Swapping residues in a minibinder against a DUF7007 protein

The target is a DUF7007 domain-containing protein from Oscillospiraceae.

Target sequence: MYEEPNNSPWGKVQNWNYLCPGVYSVSTAGHGSIMAVADAAKIIFSTSALECAFRYEGFFCFEEDCDAPIALRELLDKNLITAPVNDYFKQGEYSDAIDRSLQEWHPEYWKARQKSMEKTVRSATSKPTRERG

Starting binder: VRFRRVGPGEDVTLEELREFLEAAAELLRRYPPSFLIFFFYVASQVDFSDPEARRRFYFRFQGRLERFLARLERQ

This is the structural model for those sequences.
């Protein structure tokens, strides 16, 4: 059982929604973030993701303007949330947008994630390049 | 791309919200600003048939979107 957020670095929490156990989408009067209870965050998020968050009263905070895409990428990678499919995003488009955004605005996180994924190669076949021309 | 600026207690119609989301989606596809990633995840969790919920969503994000558009216009 994880603690629910009542306060945030931006003031009193007006609304929150579950993303998964211990991880919340948080809204205040003029700002928002993803807030994760530290115990849950240490289980769910990679070290490189946690390095991009800041701490507030037992939570890791992924600020909505800059850091939230890191948390969302991590949650999608672990199948803890589902990418939106709606009038604005066909299948796969939301994940593509996240990846482009992370490559542009969080290149160090992206680099660390890609390196980490090399160790979880699934039946991927490295085909030798036989011809160039 | 334009959308109406609203005050903190001002109502937002479903059509106004739709225009807001369309503007944001176009921007996300062209310039993937980090805030629009979270914007659209939050949007997917909100019941926009509830007038208070859609007003809160619109008011929360309108300033960030407006500033981004203003920056583009100066180019």
């Amino acid at each position: 059982m994880y603690e629910e957020p009542n306060n945030s670095p931006w003031g009193k929490v007006q609304n929150w929604n579950y993303l998964c156990p211990g991880v919340y989408s948080v809204s205040t009067a003029g700002h928002g973030s993803i807030m994760a209870v530290a115990d849950a965050a240490k289980i769910i998020f990679s070290t490189s993701a946690l390095e991009c968050a800041f701490r507030y009263e037992g939570f890791f905070c992924f600020e909505e303007d800059c850091d939230a895409p890191i948390a969302l990428r991590e949650l999608l990678d672990k199948n803890l949330i589902t990418a939106p499919v709606n009038d604005y995003f066909k299948q796969g488009e939301y994940s593509d947008a996240i990846d482009r955004s992370l490559q542009e605005w969080h290149p160090e996180y992206w680099k660390a994630r890609q390196k980490s994924m090399e160790k979880t190669v699934r039946s991927a076949t490295s085909k030798p390049t036989r011809e160039r021309g | 791309v334009r959308f109406r600026r609203v005050g903190p207690g001002e109502d937002v119609t479903l059509e106004e919200l739709r225009e807001f989301l369309e503007a944001a989606a176009e921007l996300l596809r062209r310039y993937p600003p980090s805030f629009l990633i979270f914007f659209f995840y939050v949007a997917s969790q909100v019941d926009f048939s509830d007038p208070e919920a859609r007003r809160r969503f619109y008011f929360r994000f309108q300033g960030r979107l407006e500033r981004f558009l203003a920056r583009l216009e100066r180019q």

Every structure and outcome here comes from computer prediction, and none from a laboratory measurement.

1. What does Y41P do, given that the binder's Y41, on its second helix, lies against target L19, L72, I81 and P84? The variant comes out behind the starting design in the prediction and cannot be placed reliably on the target. Proline probably leaves this hydrophobic pocket unfilled, and it may also distort the helix.

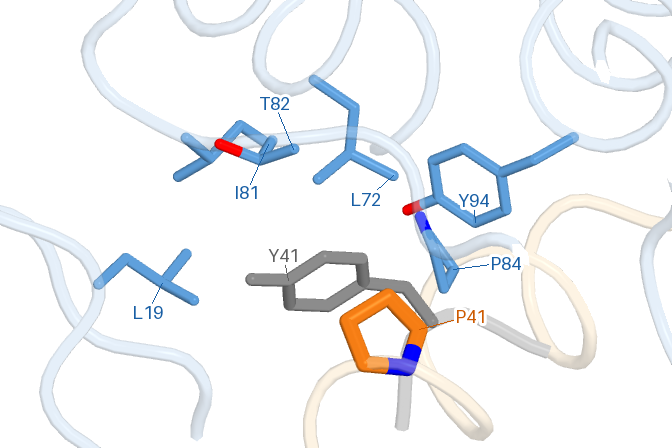
Y41P beside target L19, L72, I81 and P84, with the old side chain gray, the new one orange and the target's residues blue. Each close-up shows one of several predicted models, with close polar atoms joined by dashes; some don't hold up in repeat predictions, and the text doesn't count them.

2. How does A25E fare on the binder's first helix, where the alanine rests on target Y88? It comes out level in the prediction, so the starting design remains the current lead. The glutamate still meets Y88, suggesting that this spot has room for a longer, charged side chain but gains nothing from it.

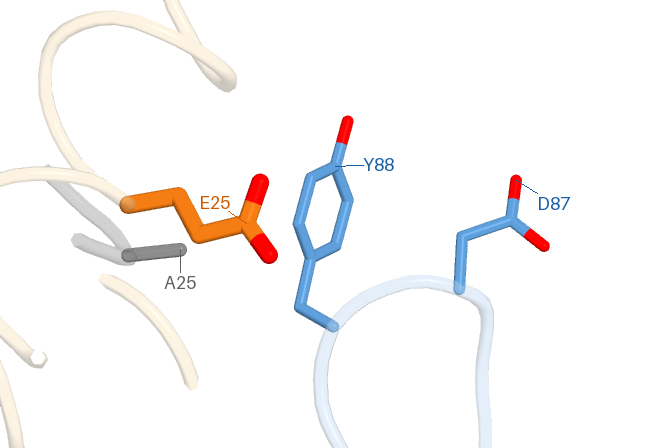
A25E near target D87 and Y88.

3. What follows from R56H and R64H on the binder's third helix? R56 only grazes target N15, while R64 hydrogen-bonds to target H31 and forms salt bridges with target E64 and D65. The prediction puts the pair level with the current lead, and neither is kept. H56 has no lasting contact, and H64 gives up the salt bridges but hydrogen-bonds to target E64, which may partly compensate.

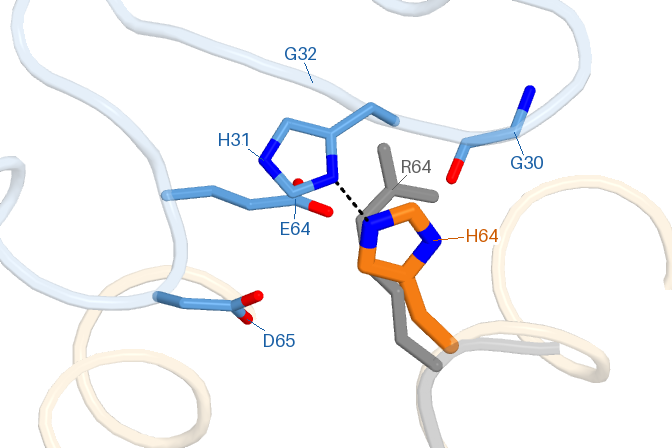
R64H near target H31, E64 and D65, with the old binder laid onto the new pose.

4. And R64K alone, replacing the same arginine beside target H31, E64 and D65? This swap comes out ahead in the prediction and joins the current lead. Lysine keeps the hydrogen bond and salt bridges, while binder Y31 now reaches target W105 and binder R60 loses a hydrogen bond to the backbone of target V26. The slimmer side chain may suit this acidic patch better, though the contacts leave the cause unclear.

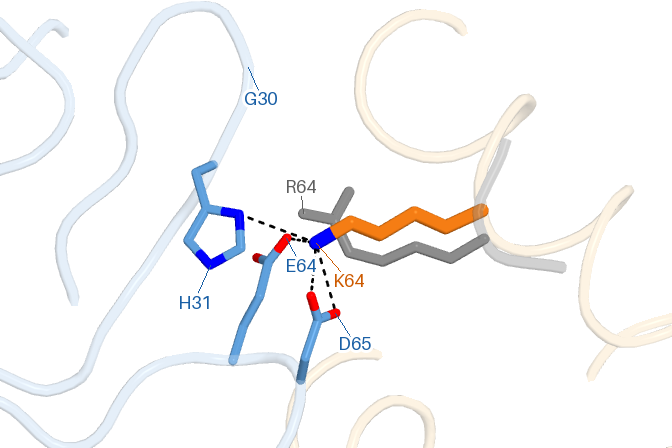
R64K near target G30, H31, E64 and D65.

5. What about E22D with F61W, where binder E22 now only brushes target Y88 and binder F61 is in faint contact with target E64? Together they come out ahead in the prediction, and both are carried forward. D22 hydrogen-bonds to Y88, and W61 settles against E64. The backbone of binder P32 also gains a hydrogen bond to target W105, though binder Y31 leaves that residue. Either swap could be responsible, since each firms up a marginal contact.

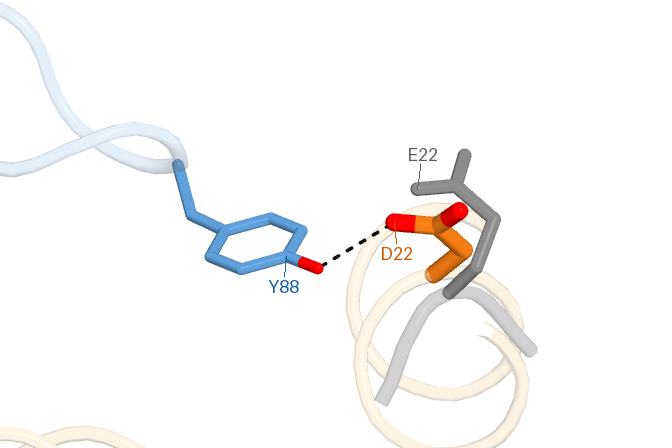
E22D beside target Y88.

6. What happens with D22E, which reverses the swap at the binder aspartate that hydrogen-bonds to target Y88? The prediction has it level, and D22 stays. Glutamate leans on Y88 without that hydrogen bond, so the bond appears dispensable. This points to W61 as the likelier source of the previous round's gain.

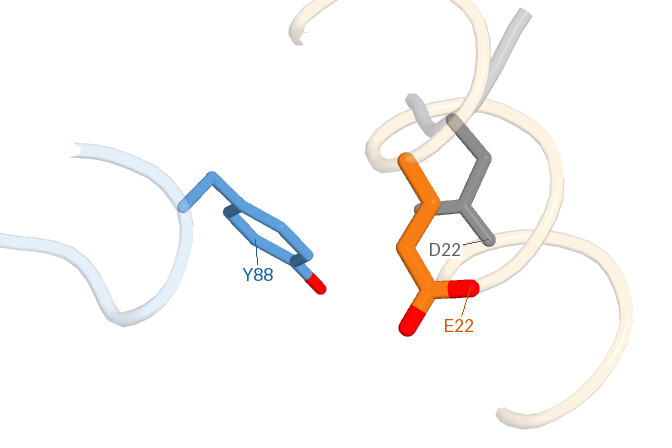
D22E beside target Y88.

7. How do L21D and I37L fare together? Binder L21 lies on target Y88, and binder I37 nestles among target P69, Y94, A97, I98 and S101, with a backbone hydrogen bond to Y94. The pair comes out behind in the prediction and is dropped. D21 still meets Y88, while L37 keeps the hydrogen bond but rests only on A97 and I98. An acid may be a poor partner for the face of Y88, or the reduced packing at 37 may matter; this round cannot separate them.

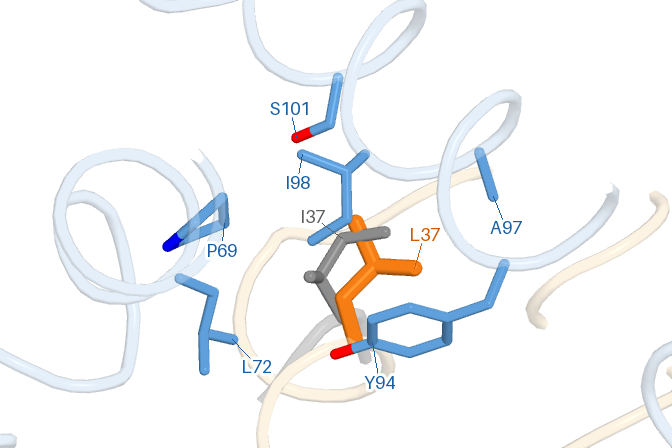
I37L among target P69, Y94, A97, I98 and S101.

8. What comes of L21I with F38R, when binder L21 touches target Y88 and binder F38 sits among target S25, S33, I34, E64 and A68? In the prediction this variant comes out far behind, with no dependable placement on the target. Arginine is the likelier culprit, since it puts a long, charged chain into a pocket that held a flat ring, but L21I is not tested alone.

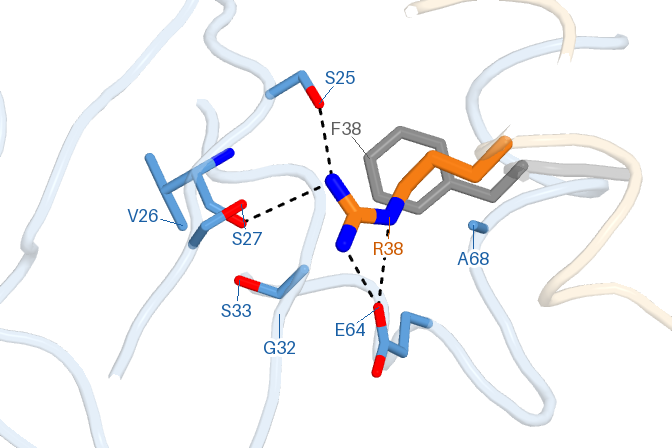
F38R near target S25, S33, E64 and A68.

9. Where do F35G and I37F leave the design, given that binder F35 rests on target D65 and binder I37 fills the hollow around target P69, A97 and I98? They come out behind in the prediction, and neither is kept. G35 hardly reaches the target, and F37 keeps most of the old neighbors but loses P69. Glycine may loosen the second helix, and the rigid ring may fit the hollow less well than a branched chain.

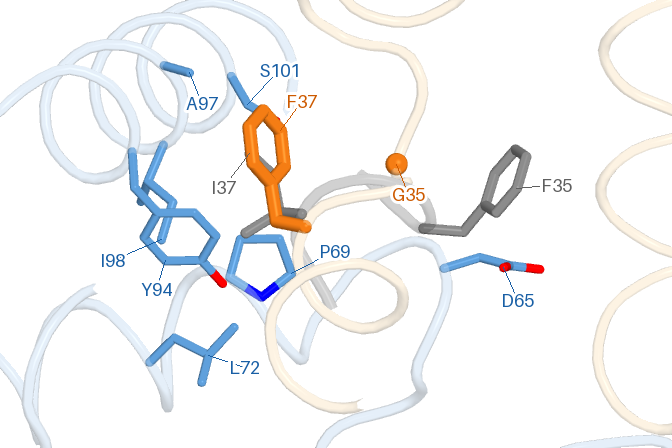
I37F and F35G near target D65, P69, Y94, A97 and I98.

10. What is the effect of Y41K with K64L, replacing the binder's tyrosine in the target's L19 and L72 pocket and its lysine beside target H31, E64 and D65? The pair comes out far behind the current lead in the prediction, and no trustworthy complex emerges. A charge would enter a hydrophobic pocket while another leaves an acidic patch. Both are plausible costs, though round 3 suggests that the salt bridges can be spared.

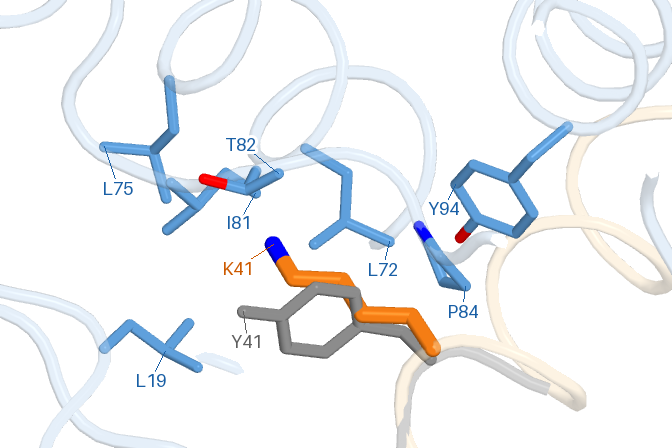
Y41K near target L19, L72, I81 and P84, with the variant laid onto the earlier design's pose.

11. What do P32S and S34G do where the binder's loop enters its second helix? The backbone of P32 hydrogen-bonds to target S101 and W105, while S34 touches target C66 and P69 and hydrogen-bonds to S101. The prediction places the variant behind, so the current lead stands. Both new residues make only glancing contact, and those hydrogen bonds are gone. Added flexibility probably makes this corner harder to hold against the target.

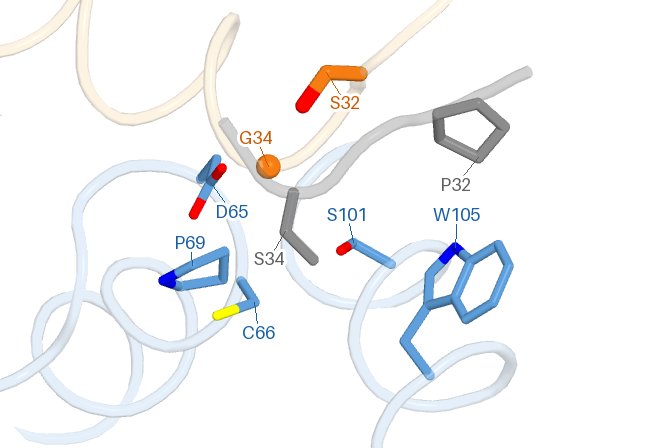
S34G and P32S near target C66, P69, S101 and W105.

12. And S34P with I37L, changing the binder serine that meets target C66, P69 and S101 and the isoleucine beside target P69, A97 and I98? This pair comes out ahead in the prediction and becomes part of the current lead. P34 gives up the hydrogen bond to S101 but lies against C66, P69 and W105. L37 contacts P69, A97 and I98 and keeps the backbone bond to target Y94. Proline often suits the first turn of a helix and may stiffen it while adding nonpolar contact. Leucine also appeared in round 7, which hints that proline matters more, but neither swap is isolated.

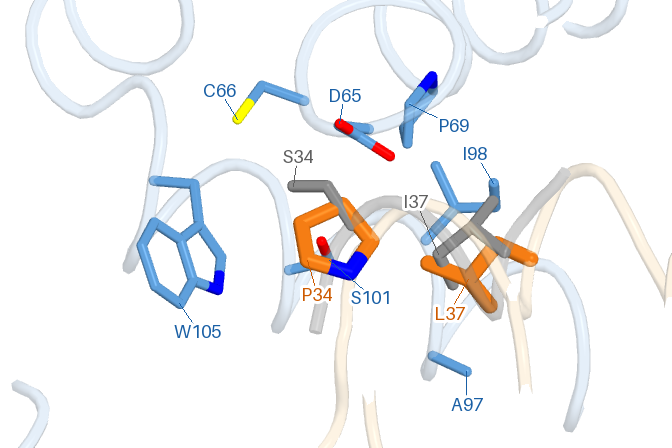
I37L and S34P near target C66, P69, A97, I98 and W105.

13. How does L37E with R67N compare, where binder L37 sits against target P69, A97 and I98 and binder R67 just skims target G30? It comes out behind in the prediction and is set aside. E37 keeps the backbone bond to target Y94 but loses P69, and N67 has no regular partner. Since R67 made so little contact, the likelier cost is an acid in a largely nonpolar hollow.

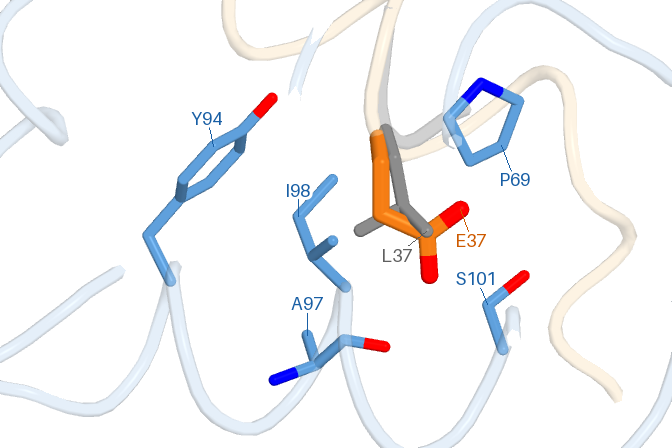
L37E among target P69, Y94, A97 and I98.

14. What about R18K with P32A, when binder R18 only grazes target Y88 and binder P32 now just brushes target E104 and W105? They come out level in the prediction and are not adopted. K18 remains peripheral, while A32 makes backbone hydrogen bonds to target S101 and W105. Such bonds need no particular side chain, and regaining them seems to add little.

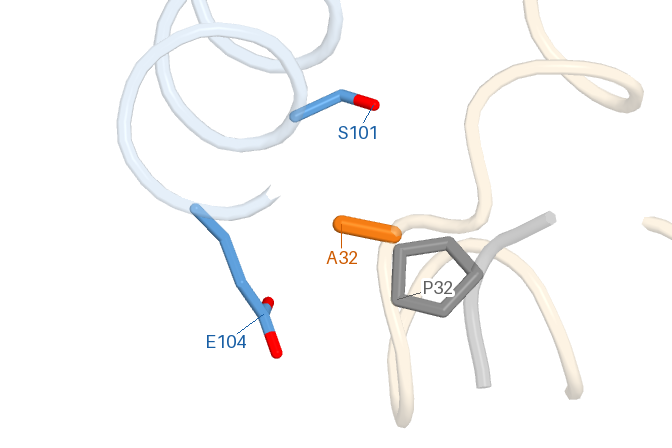
P32A near target S101 and E104.

15. What if R18K, at that faint contact with target Y88, accompanies F38H, at the binder ring enclosed by target S25, S33, I34, E64, A68 and L72? The prediction shows a level result, and F38 stays. K18 again hardly touches the target, while H38 rests on I34 and A68 and hydrogen-bonds to S25 and E64. The pocket apparently accepts a polar ring, whose hydrogen bonds may offset the lost packing.

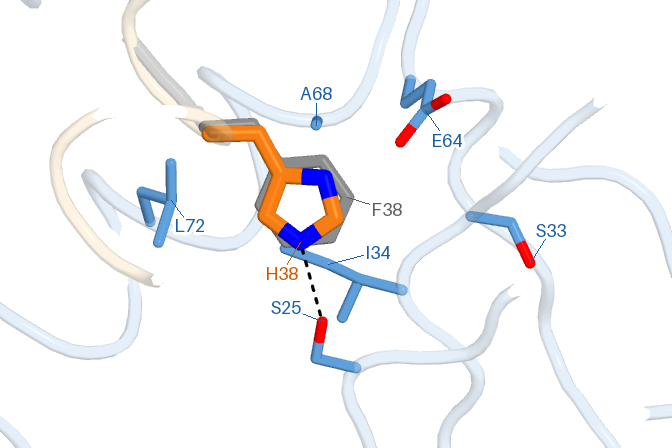
F38H among target S25, I34, E64 and A68.

16. How do Y41Q and K64L fare, with binder Y41 against target L19, L72, I81 and P84 and binder K64 paired with target H31, E64 and D65? They come out behind in the prediction, and the current lead is unchanged. Q41 reaches only L72, and L64 touches target E64 without salt bridges or the hydrogen bond to H31. The setback is smaller than in round 10, perhaps because the pocket tolerates a neutral side chain better than a charge, though the two rounds start from different designs.

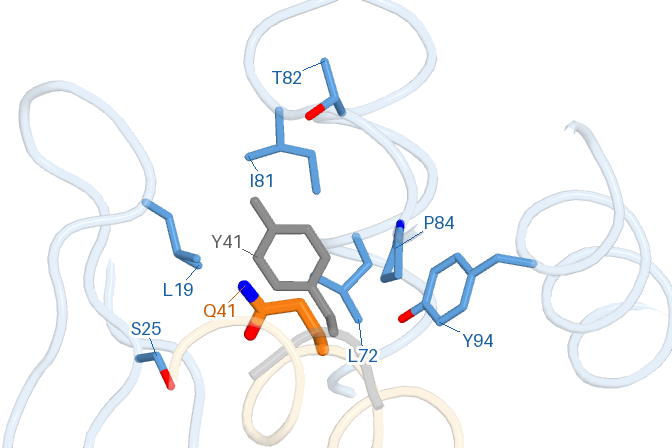
Y41Q near target L19, L72, I81 and P84.

17. What do D11E and P34G bring, given that D11 lies in a binder loop with no lasting target contact and binder P34 rests on target C66, P69 and W105? The variant comes out behind in the prediction and is dropped. E11 stays clear of the target, G34 makes only slight contact, and binder L37 slips off P69. Glycine is the probable cause, since it removes both the proline's contact surface and its rigidity.

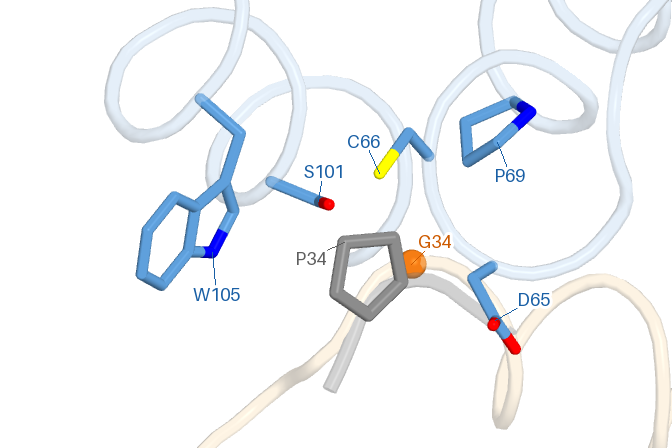
P34G near target C66, P69 and W105.

18. What results from F35W with Y41D, where binder F35 lies on target D65 and binder Y41 occupies the pocket of target L19, L72, I81 and P84? The prediction leaves this pair far behind, and neither swap is kept. W35 makes a backbone-to-backbone hydrogen bond with target E64, while D41 hydrogen-bonds to target S25 and loses the hydrophobic contacts. Binder S44 also leaves P84. A short acid probably cannot replace the tyrosine ring, although W35 may share the blame.

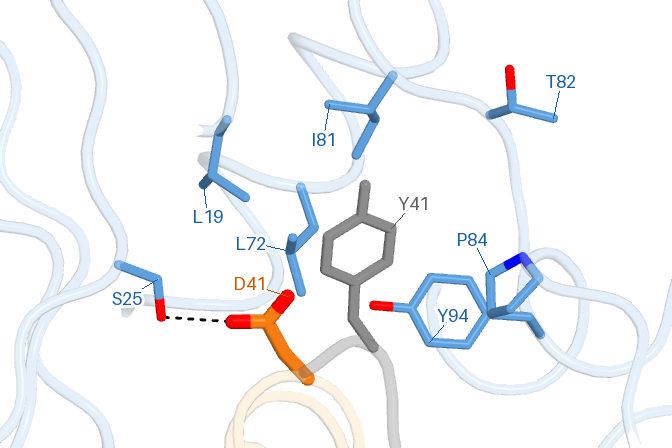
Y41D near target L19, S25, L72, I81 and P84.

The best design overall is the one from round 12, carrying E22D, S34P, I37L, F61W and R64K. It comes out far ahead of the starting design in the prediction, with a confidently modelled interface.

Final binder: VRFRRVGPGEDVTLEELREFLDAAAELLRRYPPPFLLFFFYVASQVDFSDPEARRRFYFRWQGKLERFLARLERQ

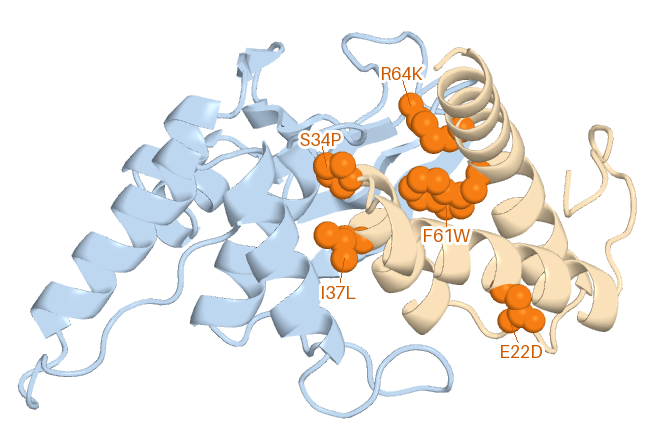
The final complex, with the target pale blue, the binder pale orange and the side chains that differ from the start as orange spheres.

What, then, does this target want from a binder? The predictions favor a largely nonpolar second helix. Tyrosine at binder position 41 fills the pocket of target L19, L72, I81 and P84, and every variant replacing it falls behind. Position 38 appears to need a ring, phenylalanine or histidine, beside target I34 and A68. Leucine or isoleucine at 37 suits the hollow at target P69, A97 and I98, and proline at 34, paired with that leucine, is favored against target C66, P69 and W105.

On the binder's third helix, the predictions favor lysine at 64 beside target E64 and D65, and probably tryptophan at 61, with R60 supplying another salt bridge. Binder L21, L28 and F40 give nonpolar cover to target Y88 and F89, while positions 18, 22 and 25 tolerate the swaps tried. The predictions argue against proline or a charge at 41 and, less certainly because the swaps came in pairs, against glycine at 34 or 35, arginine at 38, phenylalanine at 37 and acids at 21 or 37.